Biochemist: The target is the DUF551 domain-containing protein from Mesorhizobium, and the binder is a nanobody. Residue numbers simply count along each chain.
Target sequence: MWNPIASAPYGRSLEVAVIDDDGLHTLIFPCEKGREGWKNATNGARVDIRPTHWRDWEPKNKQPG
Starting nanobody: QVQLQESGGGLVQPGGSLRLSCAASGRTFGLHAMGWFRQAPGKGREFVASISSSGNSTDYTDSVKGRFTISRDNAKNTMYLQMNNLKPEDTATYYCARIFLFPDTKDEADYKHWGQGTQVTVSS

In silico complex, binder last:
Amino acid sequence: MWNPIASAPYGRSLEVAVIDDDGLHTLIFPCEKGREGWKNATNGARVDIRPTHWRDWEPKNKQPG
Amino acid sequence: QVQLQESGGGLVQPGGSLRLSCAASGRTFGLHAMGWFRQAPGKGREFVASISSSGNSTDYTDSVKGRFTISRDNAKNTMYLQMNNLKPEDTATYYCARIFLFPDTKDEADYKHWGQGTQVTVSS
């Protein structure tokens, strides 16, 4: 289900995560990979993140907390 | 689970400086954002500063801007707080904390892992 971040496509709304010894850690907003780094796909703001995994953003069950 | 340990606290005169360190266990330190909080006796724990996973984005509470500098060294799994021009109102227990991925909040409830704290006392 989760894909390694190296394969993340540009220009598409993604769910991103860090998967580590403490578990699965995700953001509650879609992100987009750009040539200049990651941004929040909802508002376009740059986000300084280092995700390890991605999957396609699915709007079901993903509500702002 | 990650373990966080603060050090560098102590007694200092007003106008003095201290540098706090927060050592983290584990292999993923550089993937997570971090912050510093402080708690004076009889008060709630308040946000002091935060730093993004790469260190390129920082934020500070207004009362410490220009005096405190947050930084990190991901190769050493350590976050720092350089505190200059200390004032008696800076007296508190200082805690380091980890938030997952992105620190878009100053709310302590969103920080899931905490150190045990180090005491800073500013007094003549």
Everything said here about structure and binding is computed, not measured, and may be mistaken. The first variant is F100K+F102I, both in CDR3. What do those phenylalanines do, and what follows from changing them?

Structural biologist: In the starting design, F100 lies against the target's H25, and F102 against the target's V47 and I49. The variant is expected to be a weaker binder, so the starting design remains the running best. The model finds no dependable placement for K100 or I102. A likely reason is that lysine gives up an aromatic surface for a charge, while isoleucine is smaller than phenylalanine. The two changes can't be separated here.

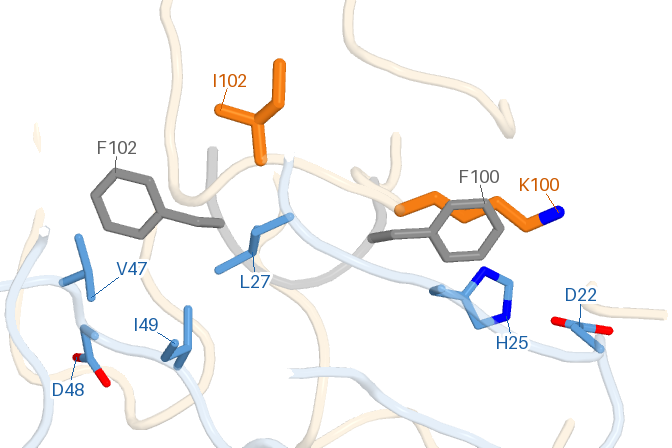
F100K and F102I in close-up, with the old side chains gray, the new ones orange and target residues including H25, V47 and I49 blue. Each close-up shows one of several predicted models, with close polar atoms joined by dashes; the discussion ignores those that don't recur across predictions.

Biochemist: Next is L31T+F100H. L31 is in CDR1 and F100 is the same CDR3 residue as before. What does each touch, and how does the variant fare?

Structural biologist: L31 packs against the target's V18 and R50, and F100 again covers the target's H25. By the model, this variant is less likely to bind than the running best, and neither new side chain is placed with confidence. Threonine is smaller and more polar than leucine, which probably suits V18 less well. Histidine keeps an aromatic ring but is more polar than phenylalanine. Either change could be responsible.

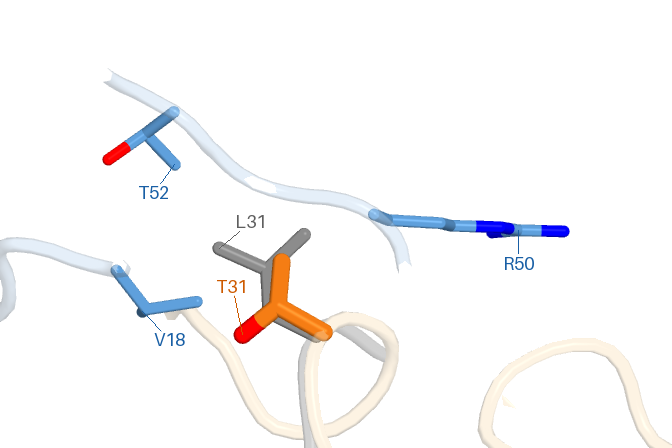
L31T in close-up, with the target's V18, R50 and T52.

Biochemist: Then T28A+L101M, one change in CDR1 and one in CDR3. What is at stake at each position?

Structural biologist: T28 hydrogen-bonds to the target's D20 and packs on it. L101 sits among the target's A17, V18, T26 and L27. The variant is predicted to stabilize the complex by a large margin, and it becomes the running best, so both changes are carried forward. A28 keeps the packing on D20 but loses the hydrogen bond. M101 keeps all of L101's contacts and adds the target's V16 and H25. Elsewhere, N56 now packs on the target's D48, while V2 loses its backbone hydrogen bond to D22. Methionine's longer nonpolar side chain may explain the wider contact, though the pair was only tried together.

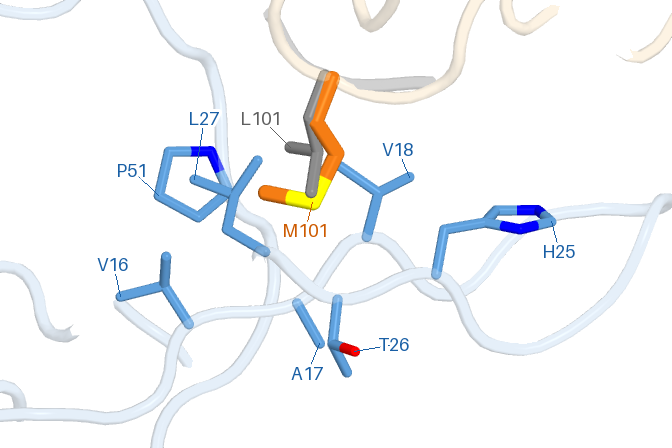
L101M in close-up, with target residues including V16, A17, V18, H25, T26 and L27.

Biochemist: On that background comes L31D+H32R, two neighbors in CDR1. What do they hold, and what happens?

Structural biologist: L31 now packs on the target's V18 alone. H32 packs on V18 and H25 and hydrogen-bonds to D20. The variant is far inferior by the score, and the running best stands. Neither D31 nor R32 gets a trustworthy position. Both changes put charge beside the nonpolar V18, a plausible cause, but the result doesn't say which one matters more.

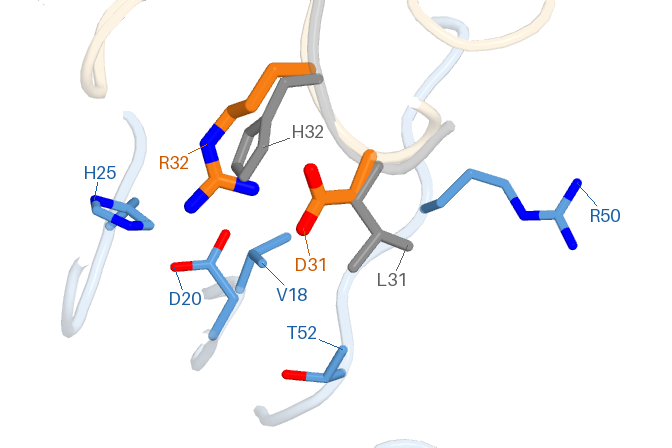
L31D and H32R, laid onto the earlier design's pose, with target residues including V18, D20 and H25.

Biochemist: H32 changes again in H32Y+S54T, this time alongside a CDR2 serine. What does S54 contribute, and what is the result?

Structural biologist: S54 hydrogen-bonds to the target's D48 through both its backbone and its side chain, while H32 has the contacts just described. This variant is expected to be a much weaker binder, and the running best is unchanged. The model can't settle Y32 or T54. Tyrosine is larger than histidine and may not fit the space between V18, H25 and D20. Threonine keeps the hydroxyl but adds bulk, so it may share the blame.

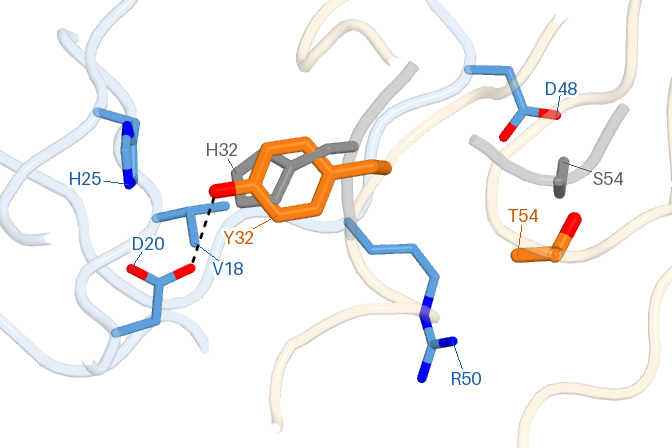
H32Y and S54T in close-up, with target residues including V18, D20, H25 and D48.

Biochemist: What about G55D+F102I? It joins a CDR2 glycine to a CDR3 change already seen with a different partner.

Structural biologist: G55 only grazes the target's D48, whereas F102 packs on V47, D48 and I49. The prediction is a heavily destabilized complex, and the running best holds. Neither replacement is confidently placed. An aspartate at 55 would bring a negative charge close to the target's own D48, so repulsion is a reasonable suspicion. I102 may add to the harm, since F102I was also part of the first losing variant.

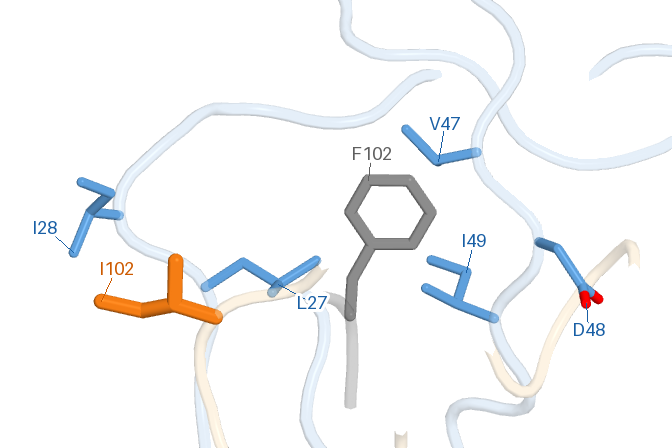
F102I, laid onto the earlier design's pose, with target residues including V47, D48 and I49.

Biochemist: A28N+H113K returns to CDR1 position 28 and adds a lysine late in CDR3. Do these residues meet the target?

Structural biologist: A28 packs on the target's D20; H113 has no steady contact with the target. By the model, the variant is much less likely to bind, so A28 and H113 stay. Yet N28 packs on D20 and hydrogen-bonds to it as well. V2 regains its backbone hydrogen bond to D22, and M101 gains I49 but loses H25. N56 loses both its packing on D48 and its backbone hydrogen bond there. That loss may matter, but the contacts don't fully explain so large a drop.

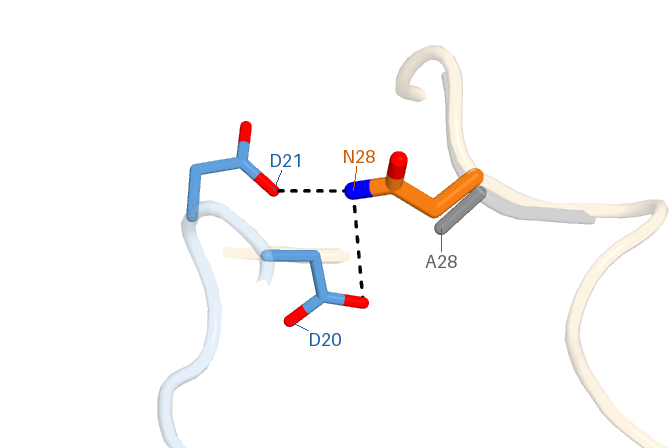
A28N in close-up, with the target's D20 and D21.

Biochemist: Now G30S+S54I, with one change in CDR1 and one in CDR2. What are they near, and how does the variant compare?

Structural biologist: G30 lightly brushes the target's R50, and S54 makes its two hydrogen bonds to D48. The variant ranks as inferior by the score, and the running best is kept. S30 still does no more than brush R50. I54 packs on D48 and R50 but makes neither hydrogen bond. A nonpolar side chain between two charged residues is probably a poor trade for a polar one.

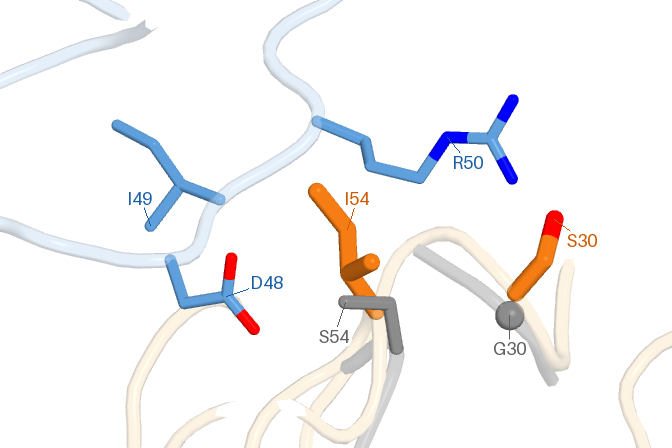
G30S and S54I in close-up, with the target's D48, I49 and R50.

Biochemist: N56K+D104Y changes CDR2 and CDR3 together. What do the old residues do?

Structural biologist: N56 packs on the target's D48 and hydrogen-bonds to it through its backbone. D104 packs on the target's F29. This variant is superior by the score, a plain gain, and becomes the running best with both changes kept. K56 retains N56's contacts, and its positive charge should suit the acidic D48. Y104 reaches L27, I28 and F29, where an aromatic side chain seems a better match than a charged one. How much each change contributes is unknown.

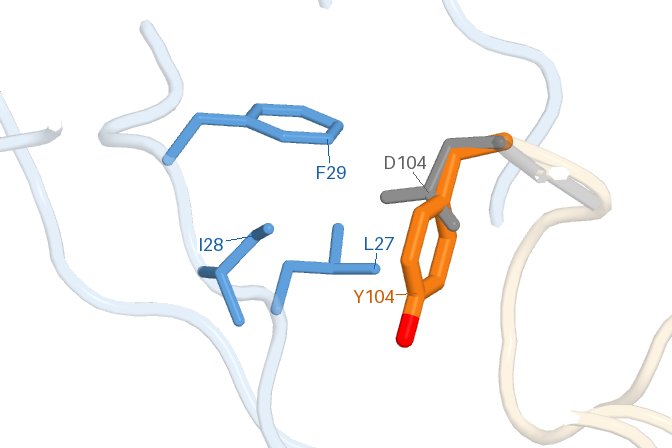
D104Y in close-up, with the target's L27, I28 and F29.

Biochemist: With K56 in place, what does H32Y+K56R do?

Structural biologist: H32 still packs on V18 and H25 and hydrogen-bonds to D20, and K56 has its two contacts with D48. The variant is predicted to destabilize the complex badly, leaving the running best as it was. Neither Y32 nor R56 is placed reliably. Arginine preserves the positive charge, so charge alone doesn't explain the result. The bulk of Y32 is again a possible cause.

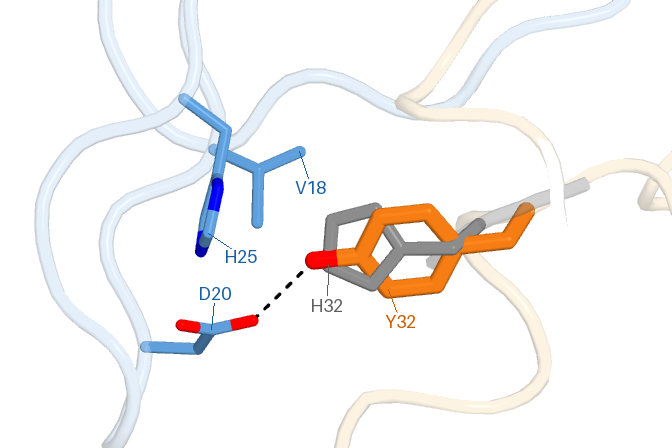
H32Y in close-up, with the target's V18, D20 and H25.

Biochemist: G30Y+S52T puts a large side chain in CDR1 and a small change in CDR2. What do the contacts show?

Structural biologist: G30 brushes the target's R50, while S52 packs on D48 and hydrogen-bonds to it. The variant is expected to be a far weaker binder, and the running best stays. Y30 does pack on R50, and T52 keeps both of S52's contacts. V2 also gains a backbone hydrogen bond to D22, and L31 gains packing on the target's T52. But K56 loses its packing and backbone hydrogen bond at D48, and F102 loses its contact there. The added bulk may disturb the fit around D48, though the contacts don't say which change is to blame.

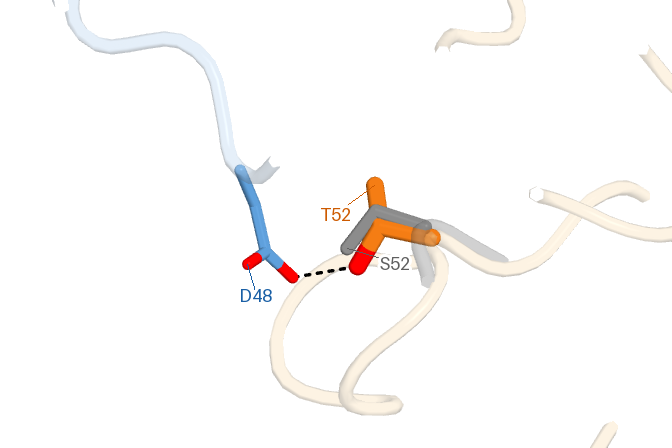
S52T in close-up, with the target's D48.

Biochemist: G30S+H32Y combines two CDR1 changes seen earlier with other partners. How does it do?

Structural biologist: G30 has only its slight touch on R50, and H32 its contacts with V18, H25 and D20. By the model, this variant is much less likely to bind, so neither change is kept. The positions of S30 and Y32 are both uncertain. H32Y has now accompanied a steep drop with three different partners, which fits the idea that tyrosine is too large here, though no variant tests it alone.

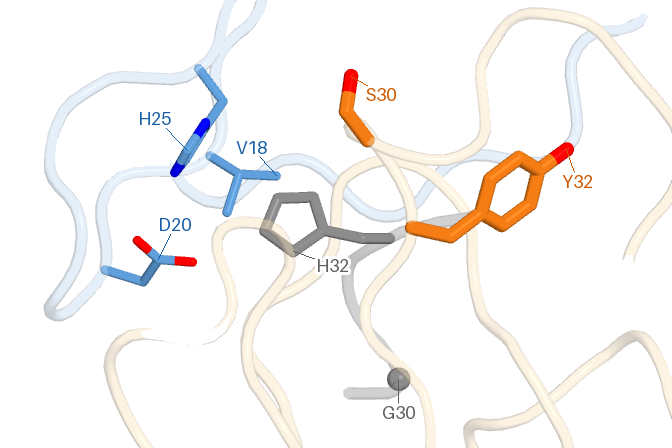
G30S and H32Y in close-up, with the target's V18, D20 and H25.

Biochemist: And G30S+F100K?

Structural biologist: F100 packs on the target's H25, while G30 barely meets R50. The variant is far inferior by the score, and the running best remains. Neither S30 nor K100 has a clear position. Replacing an aromatic ring with a charged chain beside H25 is the likelier problem, but that is an inference from a paired change.

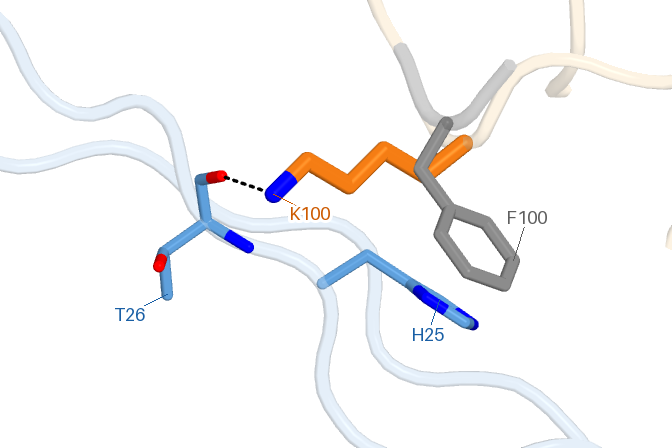
F100K in close-up, with the target's H25 and T26.

Biochemist: K56R+F100K pairs two changes already met. What is the outcome?

Structural biologist: K56 packs on D48 and hydrogen-bonds to it through its backbone; F100 covers H25. The complex is predicted to be strongly destabilized, and K56 and F100 both stay. R56 and K100 lack dependable placements. Losing the aromatic contact at H25 could account for much of this, while the effect of K56R remains unresolved.

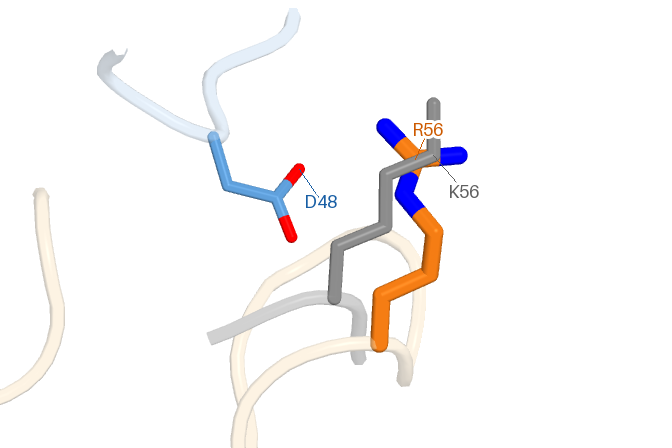
K56R in close-up, with the target's D48.

Biochemist: S57V+M101W tests the edge of CDR2 and the methionine in CDR3. What do they touch?

Structural biologist: S57 just reaches D48. M101 packs on V16, A17, V18, H25, T26, L27 and P51. The variant is expected to be a much weaker binder, and the running best is untouched. The model has no firm position for V57 or W101. Tryptophan is nonpolar enough but much bulkier and more rigid than methionine, so it may not fit among so many neighbors.

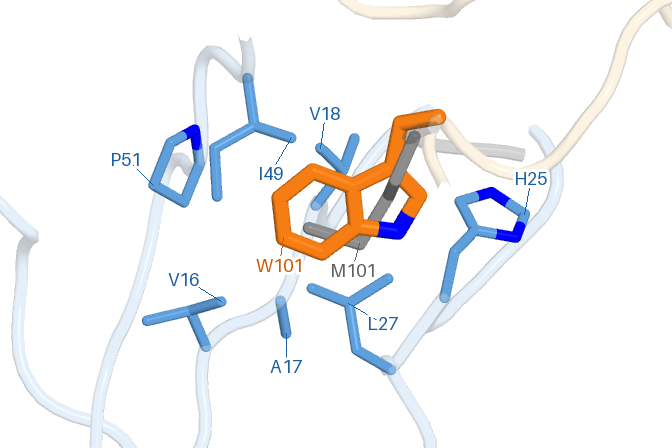
M101W in close-up, with target residues including V16, A17, V18, H25, L27 and P51.

Biochemist: Last, L31T+Y104R. What do these two hold, and what does the model say?

Structural biologist: L31 packs on V18, and Y104 on L27, I28 and F29. The variant is much less likely to bind, by the model, and neither change is carried forward. T31 and R104 are both poorly defined. Each swaps a side chain suited to a nonpolar surface for a more polar or charged one, which probably costs contact.

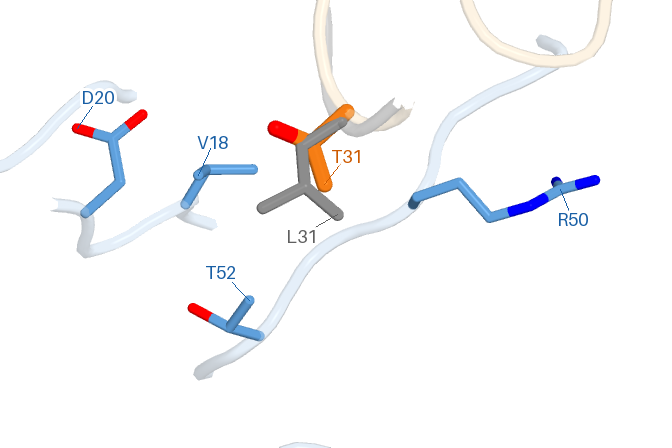
L31T, laid onto the earlier design's pose, with target residues including V18, D20, R50 and T52.

Biochemist: Which design finishes as the overall best?

Structural biologist: It is the starting nanobody with T28A, L101M, N56K and D104Y. It is predicted to be a far stronger binder than the start, with moderate confidence in its interface.
Final nanobody: QVQLQESGGGLVQPGGSLRLSCAASGRAFGLHAMGWFRQAPGKGREFVASISSSGKSTDYTDSVKGRFTISRDNAKNTMYLQMNNLKPEDTATYYCARIFMFPYTKDEADYKHWGQGTQVTVSS

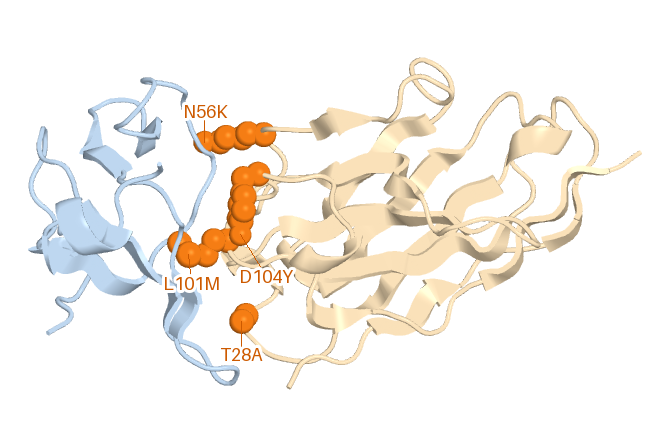
The whole final complex, with the target pale blue, the nanobody pale orange and the side chains that differ from the start shown as orange spheres.

Biochemist: What, then, does this target want from a binder?

Structural biologist: The predictions favor nonpolar side chains from CDR3 over the target's strand and loop surface. Position 101 does best with a long, flexible one: methionine beat leucine in a paired change, and tryptophan was in a losing pair. Aromatics are favored at 100, 102 and 104, against H25, the V47 to I49 stretch, and L27 to F29 respectively. Lysine or histidine at 100, isoleucine at 102 and arginine at 104 all appeared in losing variants.

In CDR1, the model favors leucine at 31 against V18, and histidine at 32, which meets V18, H25 and D20. Alanine at 28 belongs to the best design, and asparagine there lost despite an extra hydrogen bond, so counting contacts isn't enough.

D48 favors a cluster of small, polar CDR2 residues: S52, S53, S54 and G55, with K56 beside them. It is sensible to avoid an acid at 55 or a greasy side chain at 54, and K56 is better left alone, since arginine was found only in losing pairs. R98 forms a salt bridge with D22; it was never varied, but its charge suits that site. Nearly all these lessons come from paired changes, so single changes would be the way to test them.